The target is a DUF2059 domain-containing protein from Bacteria candidate phyla, possibly just one domain of it.

Target sequence: MDIDYSKIEAELVEELALAGLPQPKREELLGKMLEALLKRIFMDTMERLGEKGMTEYESLIETEPSEAAVGKFLEEHIPNYGAFVQDIVDQFKKDIKAVAA

Starting nanobody, numbered sequentially along the chain: QVQLQESGGGLVQPGGSLRLSCAASGFTRRPNSYGWFRQAPGKEREFVAASIRLIAITNYADSVKGRFTISTDNAKNTVYLQMNSLNSGDTAVYYCAAQQREISYVERPSSYDYWGQGTQVTVSS

Backbone model:
């Protein structure tokens, strides 16, 4: 599934008033935020799989699967995985906005 | 030795299509992320597309979204970039990159440990 980093970055720049930062600092901060988002997606996905699902996931990963094979597994265990990820992105943006307030 | 070798570049008319290939070899473990970057003369290397295997996520630069598709073929150890609806702004040397870290930000060249030598794509009327 696709994530629109440019849209997320634009929203974060506006919500956190980052336009005043020198461009290298703004890009560094945005990069760290997007890395944190990716790690949150991973953690929430593992939590949603649960103990049994995580065990199956780990067995799959040991086979060194393609991205498409991982996507198939995640969709089978988390129906509408795309919407699940989008909810995490939305909550992440909301949490960042709340901290800035 | 780890190698990434791009191919499939060339000259194409505006509106045309190309598929780039990146043959990966010598990895003891399959990379967790692949990326495509490009560099036009006099410009910095810019992000094009990436995939994050562990969470099945792809990302595209705004300028290529809807036109380009990253994919992989494990049987061939090959990463692809399908490029459709090409325009003159897509003219550049295209580079394949890989990283083995579990989760990392994929839009920076510095996030990648392995790089190919590049393949030229030229879009001209």

All structures and binding changes described here are computed predictions rather than experimental observations.

## Variant 1: I55W/A56Y

Problem: How does the starting binder fare with I55W/A56Y, two aromatic swaps in CDR2?

Solution: It underperforms heavily in silico, so the start remains the incumbent, the best design so far. Binder Ile55 normally rests against target Ile41 and Phe42, while Ala56 fits against target Glu67 and Val70. The variant cannot be placed reliably, so crowding by the rings is only an inference.

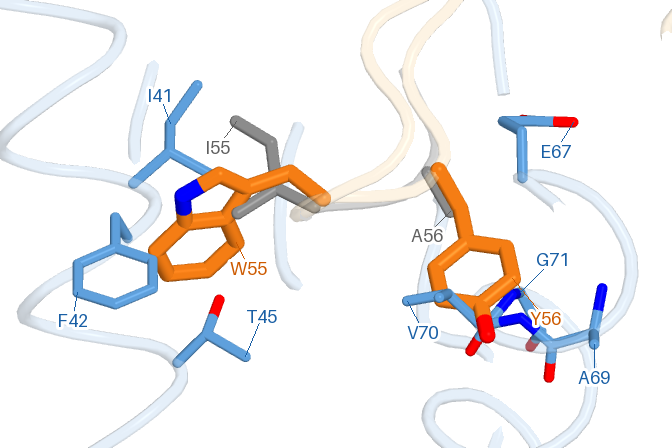
I55W/A56Y laid onto the earlier pose near target Ile41, Phe42, Glu67 and Val70, with old side chains gray, new ones orange and target residues blue. Dashes in these pictures mark polar contacts in a single prediction; the text goes by what most predictions agree on, which may be fewer bonds.

## Variant 2: Y105K/E107D

Problem: What follows from Y105K/E107D in CDR3?

Solution: The variant underperforms by a wide margin in silico and is dropped. Binder Tyr105 lies across target Tyr5, Gly31, Leu34 and Glu35 and hydrogen-bonds to Glu9. Lysine reaches only Glu35, forming a salt bridge. Binder Asp107 gives up glutamate's packing on target Tyr5 yet stays near the like-charged Glu9. The salt bridge apparently cannot offset these changes.

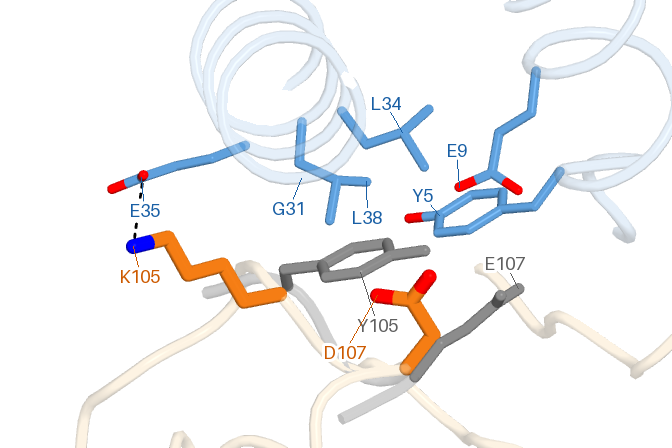
Y105K/E107D beside target Tyr5, Glu9, Leu34 and Glu35.

## Variant 3: I55V/A56P

Problem: What happens with I55V/A56P in CDR2?

Solution: In silico it greatly underperforms the incumbent, and no dependable pose emerges. In the incumbent, the backbones of binder Ile55 and Ala56 hydrogen-bond to target Tyr81 and Met1, respectively. Proline lacks an amide hydrogen and restricts the backbone, which could disturb this arrangement, though the shorter valine may also contribute.

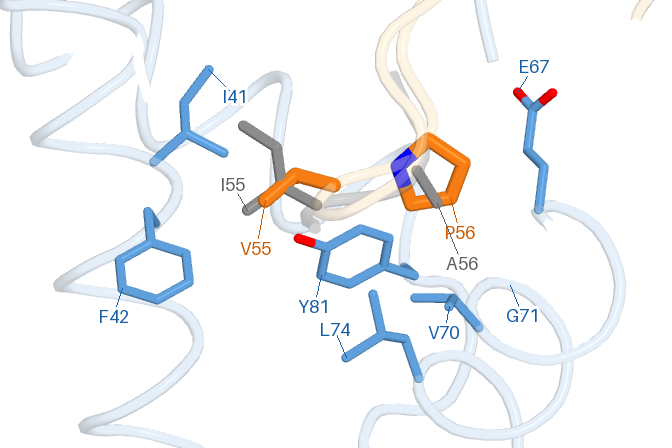
I55V/A56P near target Ile41, Phe42, Val70 and Tyr81.

## Variant 4: I57E/Y105S

Problem: How does I57E/Y105S, spanning CDR2 and CDR3, compare?

Solution: It underperforms sharply in silico and is set aside. Binder Ile57 nestles among target Met1, Ile3 and Ile41. Glutamate loses Ile41 and brings negative charge near target Asp2, a likely penalty. Binder Ser105 only grazes the helix that tyrosine covered, and binder Ile55 loses its bond to target Tyr81. New salt bridges from binder Arg108 to target Glu9 and Glu27 do not rescue the pair.

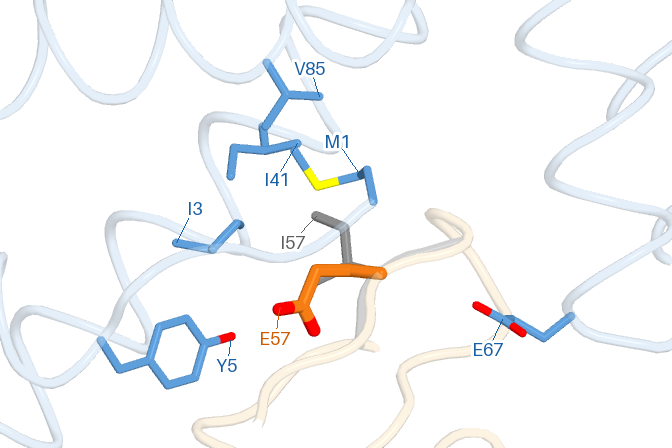
I57E among target Met1, Ile3 and Ile41.

## Variant 5: R53H/Y105L

Problem: What does R53H/Y105L do to CDR2 and CDR3?

Solution: This pair underperforms in silico, leaving the incumbent in place. Binder His53 still leans on target Ser66 and Glu67 but lacks arginine's hydrogen bond to the Pro65 backbone. Binder Leu105 keeps target Tyr5, Leu34 and Glu35 while losing Gly31 and the bond to Glu9. Either swap could be responsible.

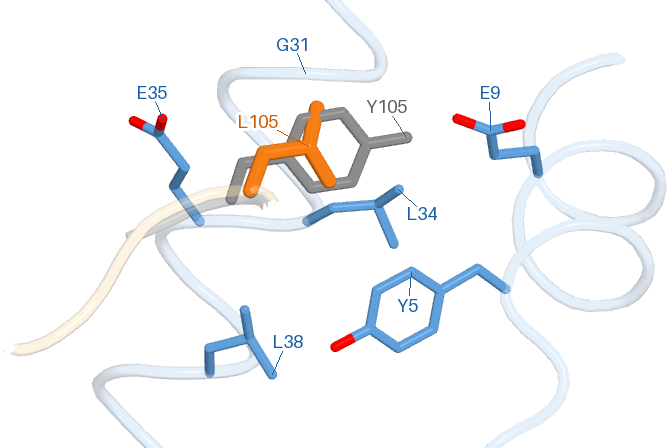
Y105L near target Tyr5, Glu9, Leu34 and Glu35.

## Variant 6: N59V/I103F

Problem: What is the effect of N59V in CDR2 with I103F in CDR3?

Solution: The variant outperforms the start in silico and becomes the incumbent. Both positions keep their partners: binder Val59 touches target Tyr5, and binder Phe103 covers target Leu38, Lys39 and Phe42. Binder Val106 also gains contact with Tyr5. Valine's nonpolar surface and phenylalanine's broad ring plausibly suit these patches, but their contributions cannot be separated.

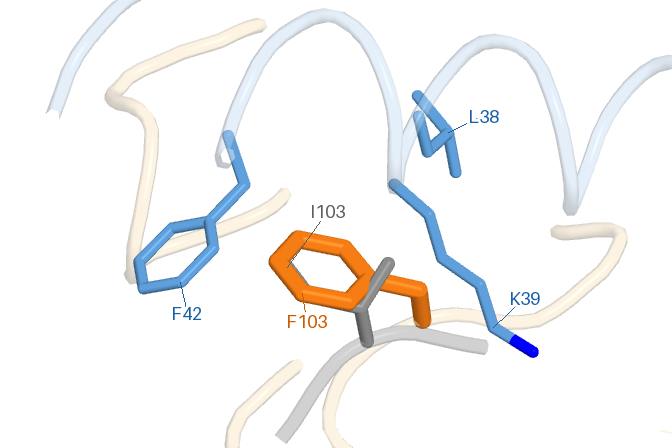
I103F against target Leu38, Lys39 and Phe42.

## Variant 7: R30T/Y105A

Problem: Where does R30T in CDR1 with Y105A in CDR3 leave the design?

Solution: It outperforms the incumbent in silico, and both swaps carry forward. Binder Thr30 keeps a backbone hydrogen bond to target Glu64 and bonds to that residue's side chain, where arginine bonded to its backbone. Binder Ala105 retains only target Gly31, shedding tyrosine's other packing and hydrogen bonds. The contacts do not readily explain the gain, but tyrosine is evidently dispensable in this combination.

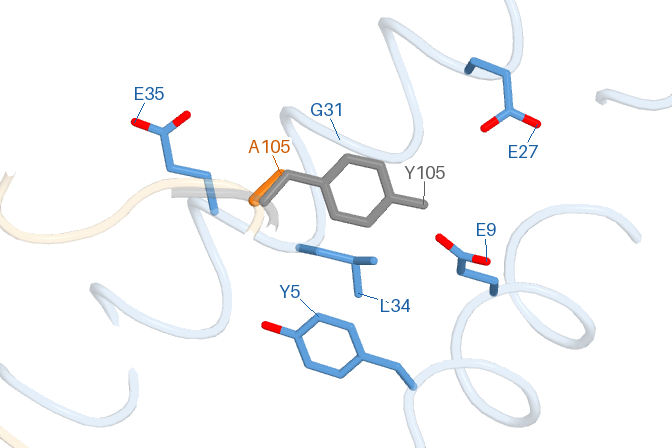
Y105A near target Tyr5, Gly31, Leu34 and Glu35.

## Variant 8: I57Y/V59N

Problem: How does CDR2 respond to I57Y/V59N, which restores the original asparagine?

Solution: The result underperforms severely in silico and is discarded. Binder Tyr57 trades target Ile41 for Leu38, and binder Asn59 scarcely reaches target Tyr5. The backbone bonds from binder Ile55 to target Tyr81 and from binder Thr58 to target Ile3 disappear. The ring may push the loop out of place, although the reversion could add to the cost.

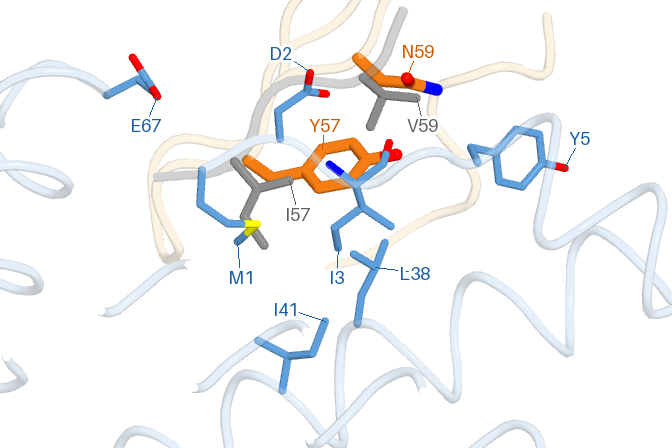
I57Y/V59N near target Met1, Ile3, Tyr5, Leu38 and Ile41.

## Variant 9: L54Y/F103Q

Problem: What comes of L54Y in CDR2 with F103Q in CDR3?

Solution: In silico, the incumbent outperforms this variant and stays. Binder Tyr54 keeps the backbone bond to target Tyr57 but packs against target Phe42 instead of Ile61. Binder Gln103 touches only target Lys39, abandoning Leu38 and Phe42. A polar amide is probably a poor cover for those hydrophobic residues, though both swaps alter the packing.

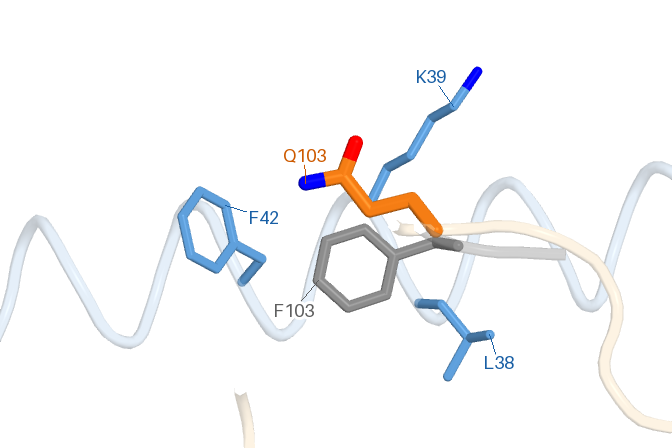
F103Q beside target Leu38, Lys39 and Phe42.

## Variant 10: R29Y/I57A

Problem: How does R29Y in CDR1 with I57A in CDR2 perform?

Solution: It roughly matches the incumbent in silico and is not adopted. Binder position 29 only brushes target Glu64 with either side chain. Binder Ala57 keeps target Met1 and Ile3 but loses Ile41, while binder Leu54 picks up target Phe42. Position 57 therefore seems to tolerate a smaller nonpolar residue.

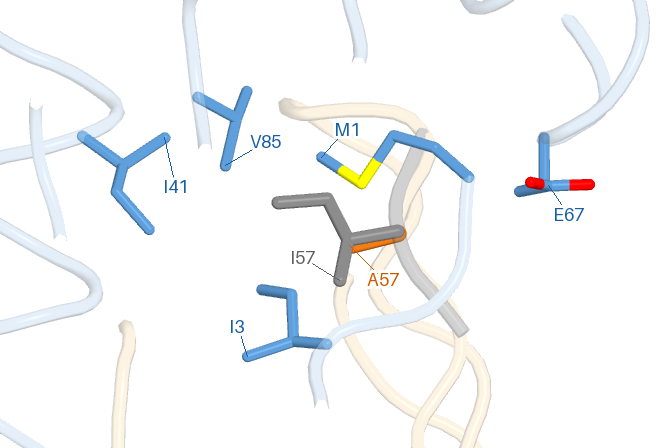
I57A near target Met1, Ile3 and Ile41.

## Variant 11: R29S/F103E

Problem: What about R29S in CDR1 with F103E in CDR3?

Solution: The pair underperforms in silico and is not kept. Binder Ser29 remains peripheral to target Glu64. Binder Glu103, like glutamine before it, contacts target Lys39 but loses Leu38 and Phe42, and no salt bridge appears. The repeated pattern suggests that hydrophobic coverage matters more here than offering the lysine an opposite charge.

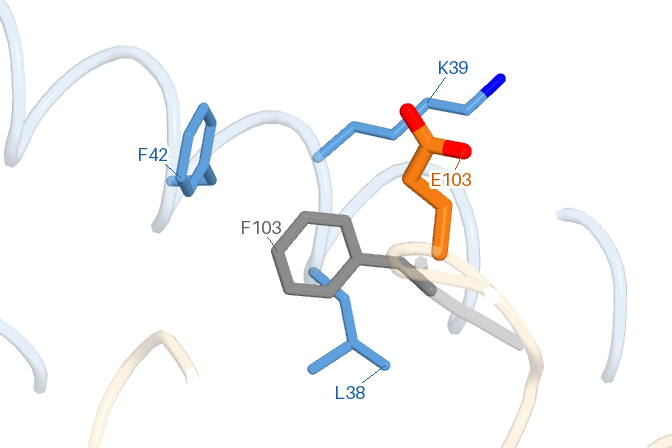
F103E beside target Leu38, Lys39 and Phe42.

## Variant 12: I57F/S104R

Problem: What results from I57F in CDR2 with S104R in CDR3?

Solution: This variant underperforms badly in silico, so the incumbent holds. Binder Phe57 adds target Leu38 and Val85 to isoleucine's partners, and binder Arg104 forms a salt bridge with target Glu35, which serine hardly reached. However, binder Ile55 loses target Ile41 and its bond to Tyr81. As with tyrosine at 57, the ring may gain contacts by displacing its neighbors.

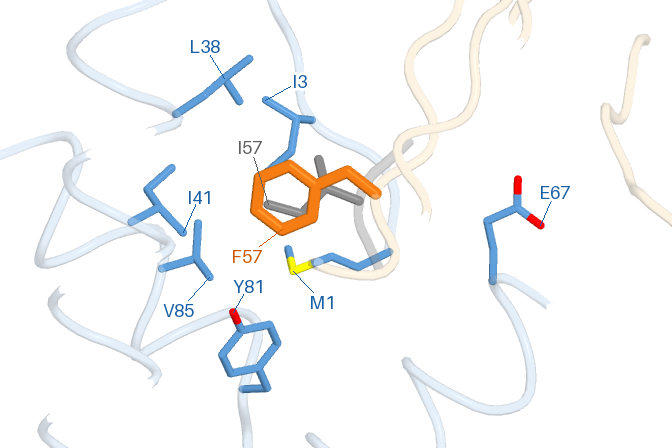
I57F among target Met1, Ile3, Leu38, Ile41 and Val85.

## Variant 13: R53N/A56L

Problem: How does R53N/A56L in CDR2 turn out?

Solution: It underperforms the incumbent by a long way in silico and is dropped. Binder Asn53 retains none of arginine's hold on target Pro65, Ser66 and Glu67. Binder Leu56 keeps the backbone bond to target Met1 and reaches past Val70 to Leu74, but binder Thr30 and Asn74 each lose a bond to target Glu64. Lost reach at 53 and excess bulk at 56 are both plausible causes.

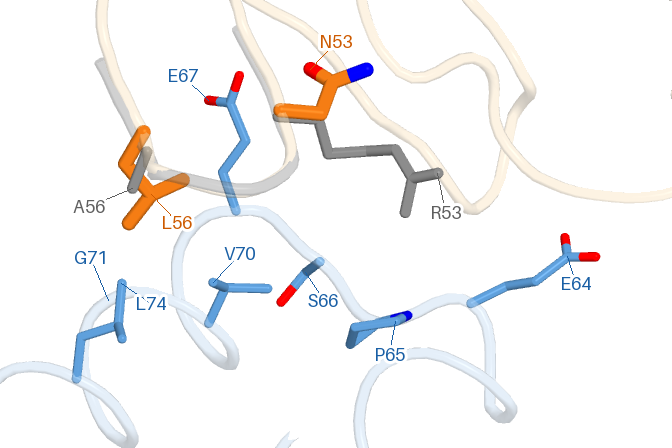
R53N/A56L near target Pro65, Ser66, Glu67, Val70 and Leu74.

## Variant 14: R29H/I57K

Problem: What does R29H in CDR1 with I57K in CDR2 produce?

Solution: In silico it underperforms drastically, and the incumbent remains. Binder His29 makes no lasting contact. Binder Lys57 leaves target Ile3 and Ile41 for salt bridges with Asp2 and Glu67. The pose shifts, separating binder Thr30 from target Glu64 and binder Ile52 from target Leu38. The charge seemingly finds partners at the expense of the overall fit.

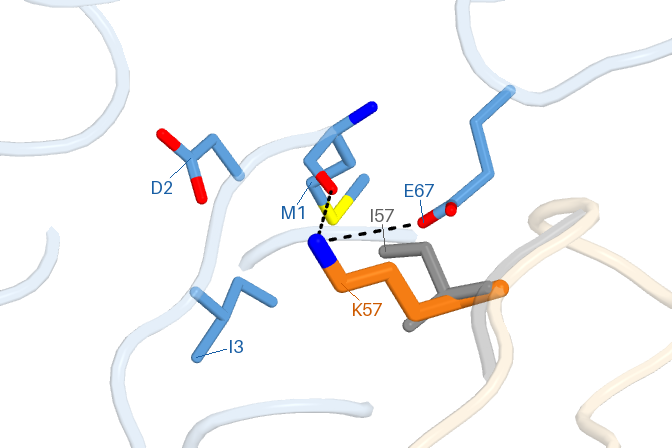
I57K near target Met1, Asp2, Ile3 and Glu67, with the old binder laid onto the new pose.

## Variant 15: Q99N/E107V

Problem: How does CDR3 fare with Q99N/E107V?

Solution: The variant outperforms the incumbent in silico and replaces it. Binder position 99 has no persistent target contact before or after. Binder Val107 keeps target Tyr5, adds Leu34 and removes the negative charge beside Glu9. Binder Ile55 also gains target Leu38. Relief of repulsion and better nonpolar packing are likely explanations, though an indirect effect of Asn99 remains possible.

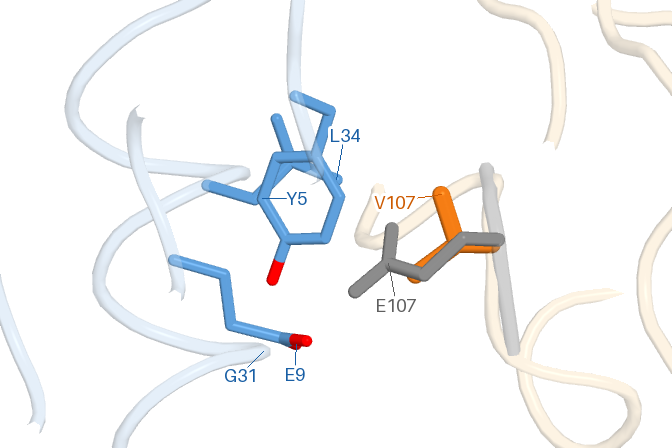
E107V beside target Tyr5, Glu9 and Leu34.

## Variant 16: I52L/A56V

Problem: What is the effect of I52L/A56V in CDR2?

Solution: It strongly underperforms in silico and is set aside. Binder Leu52 still contacts target Leu38. Binder Val56 keeps target Met1 and Val70 but exchanges Glu67 for Gly71, and binder Arg53 loses its grip on target Pro65, Ser66 and Glu67. Together with the other swaps at 56, this suggests little room beyond alanine's methyl group.

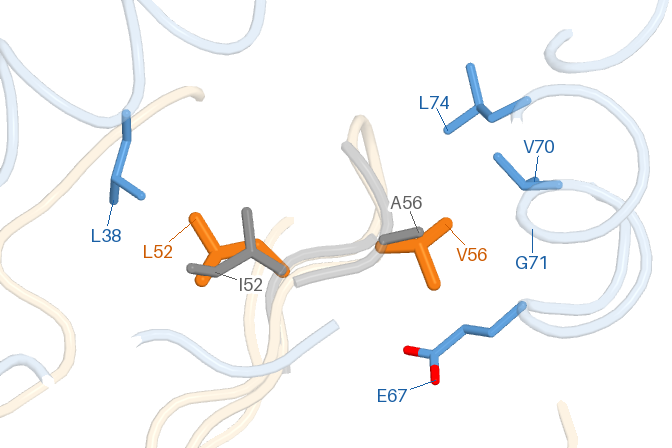
I52L/A56V near target Leu38, Glu67, Val70 and Gly71.

## Variant 17: L54F/I55E

Problem: How does L54F/I55E in CDR2 compare?

Solution: The incumbent outperforms it in silico and is retained. Binder Phe54 preserves leucine's contacts with target Tyr57 and Ile61. Binder Glu55 keeps target Ile41, Phe42 and the Tyr81 bond but loses Leu38, while binder Val59 slips off target Tyr5. Placing a carboxylate against hydrophobic residues is the likelier cost, though it is not tested alone.

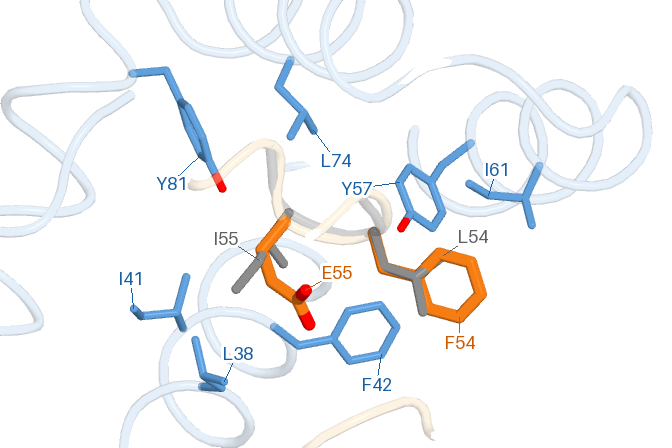
L54F/I55E near target Leu38, Ile41, Phe42, Tyr57 and Ile61.

## Variant 18: I55N/T58Y

Problem: What happens with I55N/T58Y in CDR2?

Solution: The pair underperforms in silico and is not adopted. Binder Asn55 hydrogen-bonds to the backbone of target Leu38 but loses all of isoleucine's packing and the Tyr81 bond. Binder Tyr58 preserves backbone pairing with target Met1 and Ile3, leaves Asp2 and bonds to Glu67. The new polar contacts probably cannot replace the hydrophobic ones.

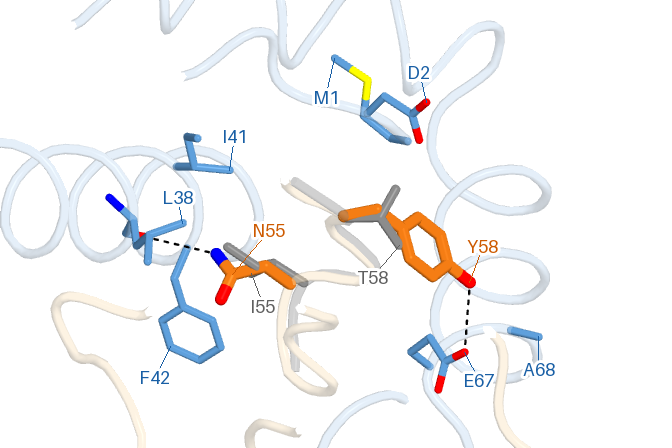
I55N/T58Y near target Met1, Leu38, Ile41, Phe42 and Glu67.

## What the predictions favor

The best design is variant 15, which carries R30T/N59V/Q99N/I103F/Y105A/E107V. It far outperforms the start in silico, with a confidently modelled interface.

Final sequence: QVQLQESGGGLVQPGGSLRLSCAASGFTRTPNSYGWFRQAPGKEREFVAASIRLIAITVYADSVKGRFTISTDNAKNTVYLQMNSLNSGDTAVYYCAANQREFSAVVRPSSYDYWGQGTQVTVSS

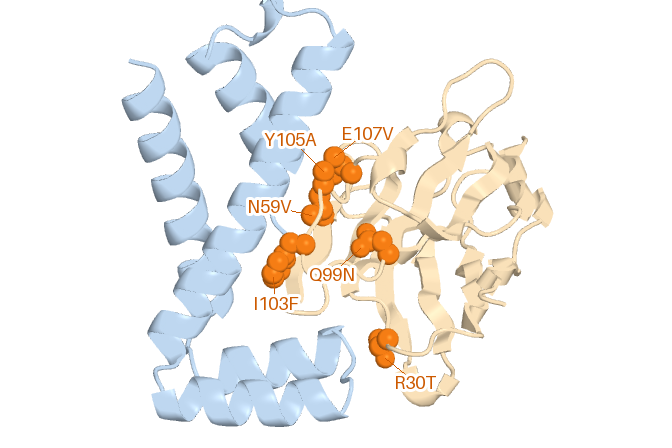
The final complex, with the target pale blue, the binder pale orange and side chains that differ from the start as orange spheres.

Because swaps come in pairs, preferences at single positions are inferences. The predictions favor a closely fitted CDR2 whose backbone bonds to target Met1, Ile3, Tyr57 and Tyr81. Within that loop they favor binder Ile55 against target Leu38, Ile41 and Phe42, a tiny Ala56 against target Val70, and isoleucine or alanine at 57. Binder Arg53 supplies the reach to target Pro65, and Leu54 covers target Ile61.

Around this core, the predictions favor binder Phe103 over target Leu38 and Phe42, valines at 59 and 107 against target Tyr5, and Thr30 bonding to target Glu64. Alanine suffices at binder position 105 alongside Thr30.

They disfavor enlarging binder position 56, rings or charges at 57, polar residues at 55 or 103, and an acid at 107 beside target Glu9. Extra salt bridges or packing appear to offer little when they disturb the fit of CDR2.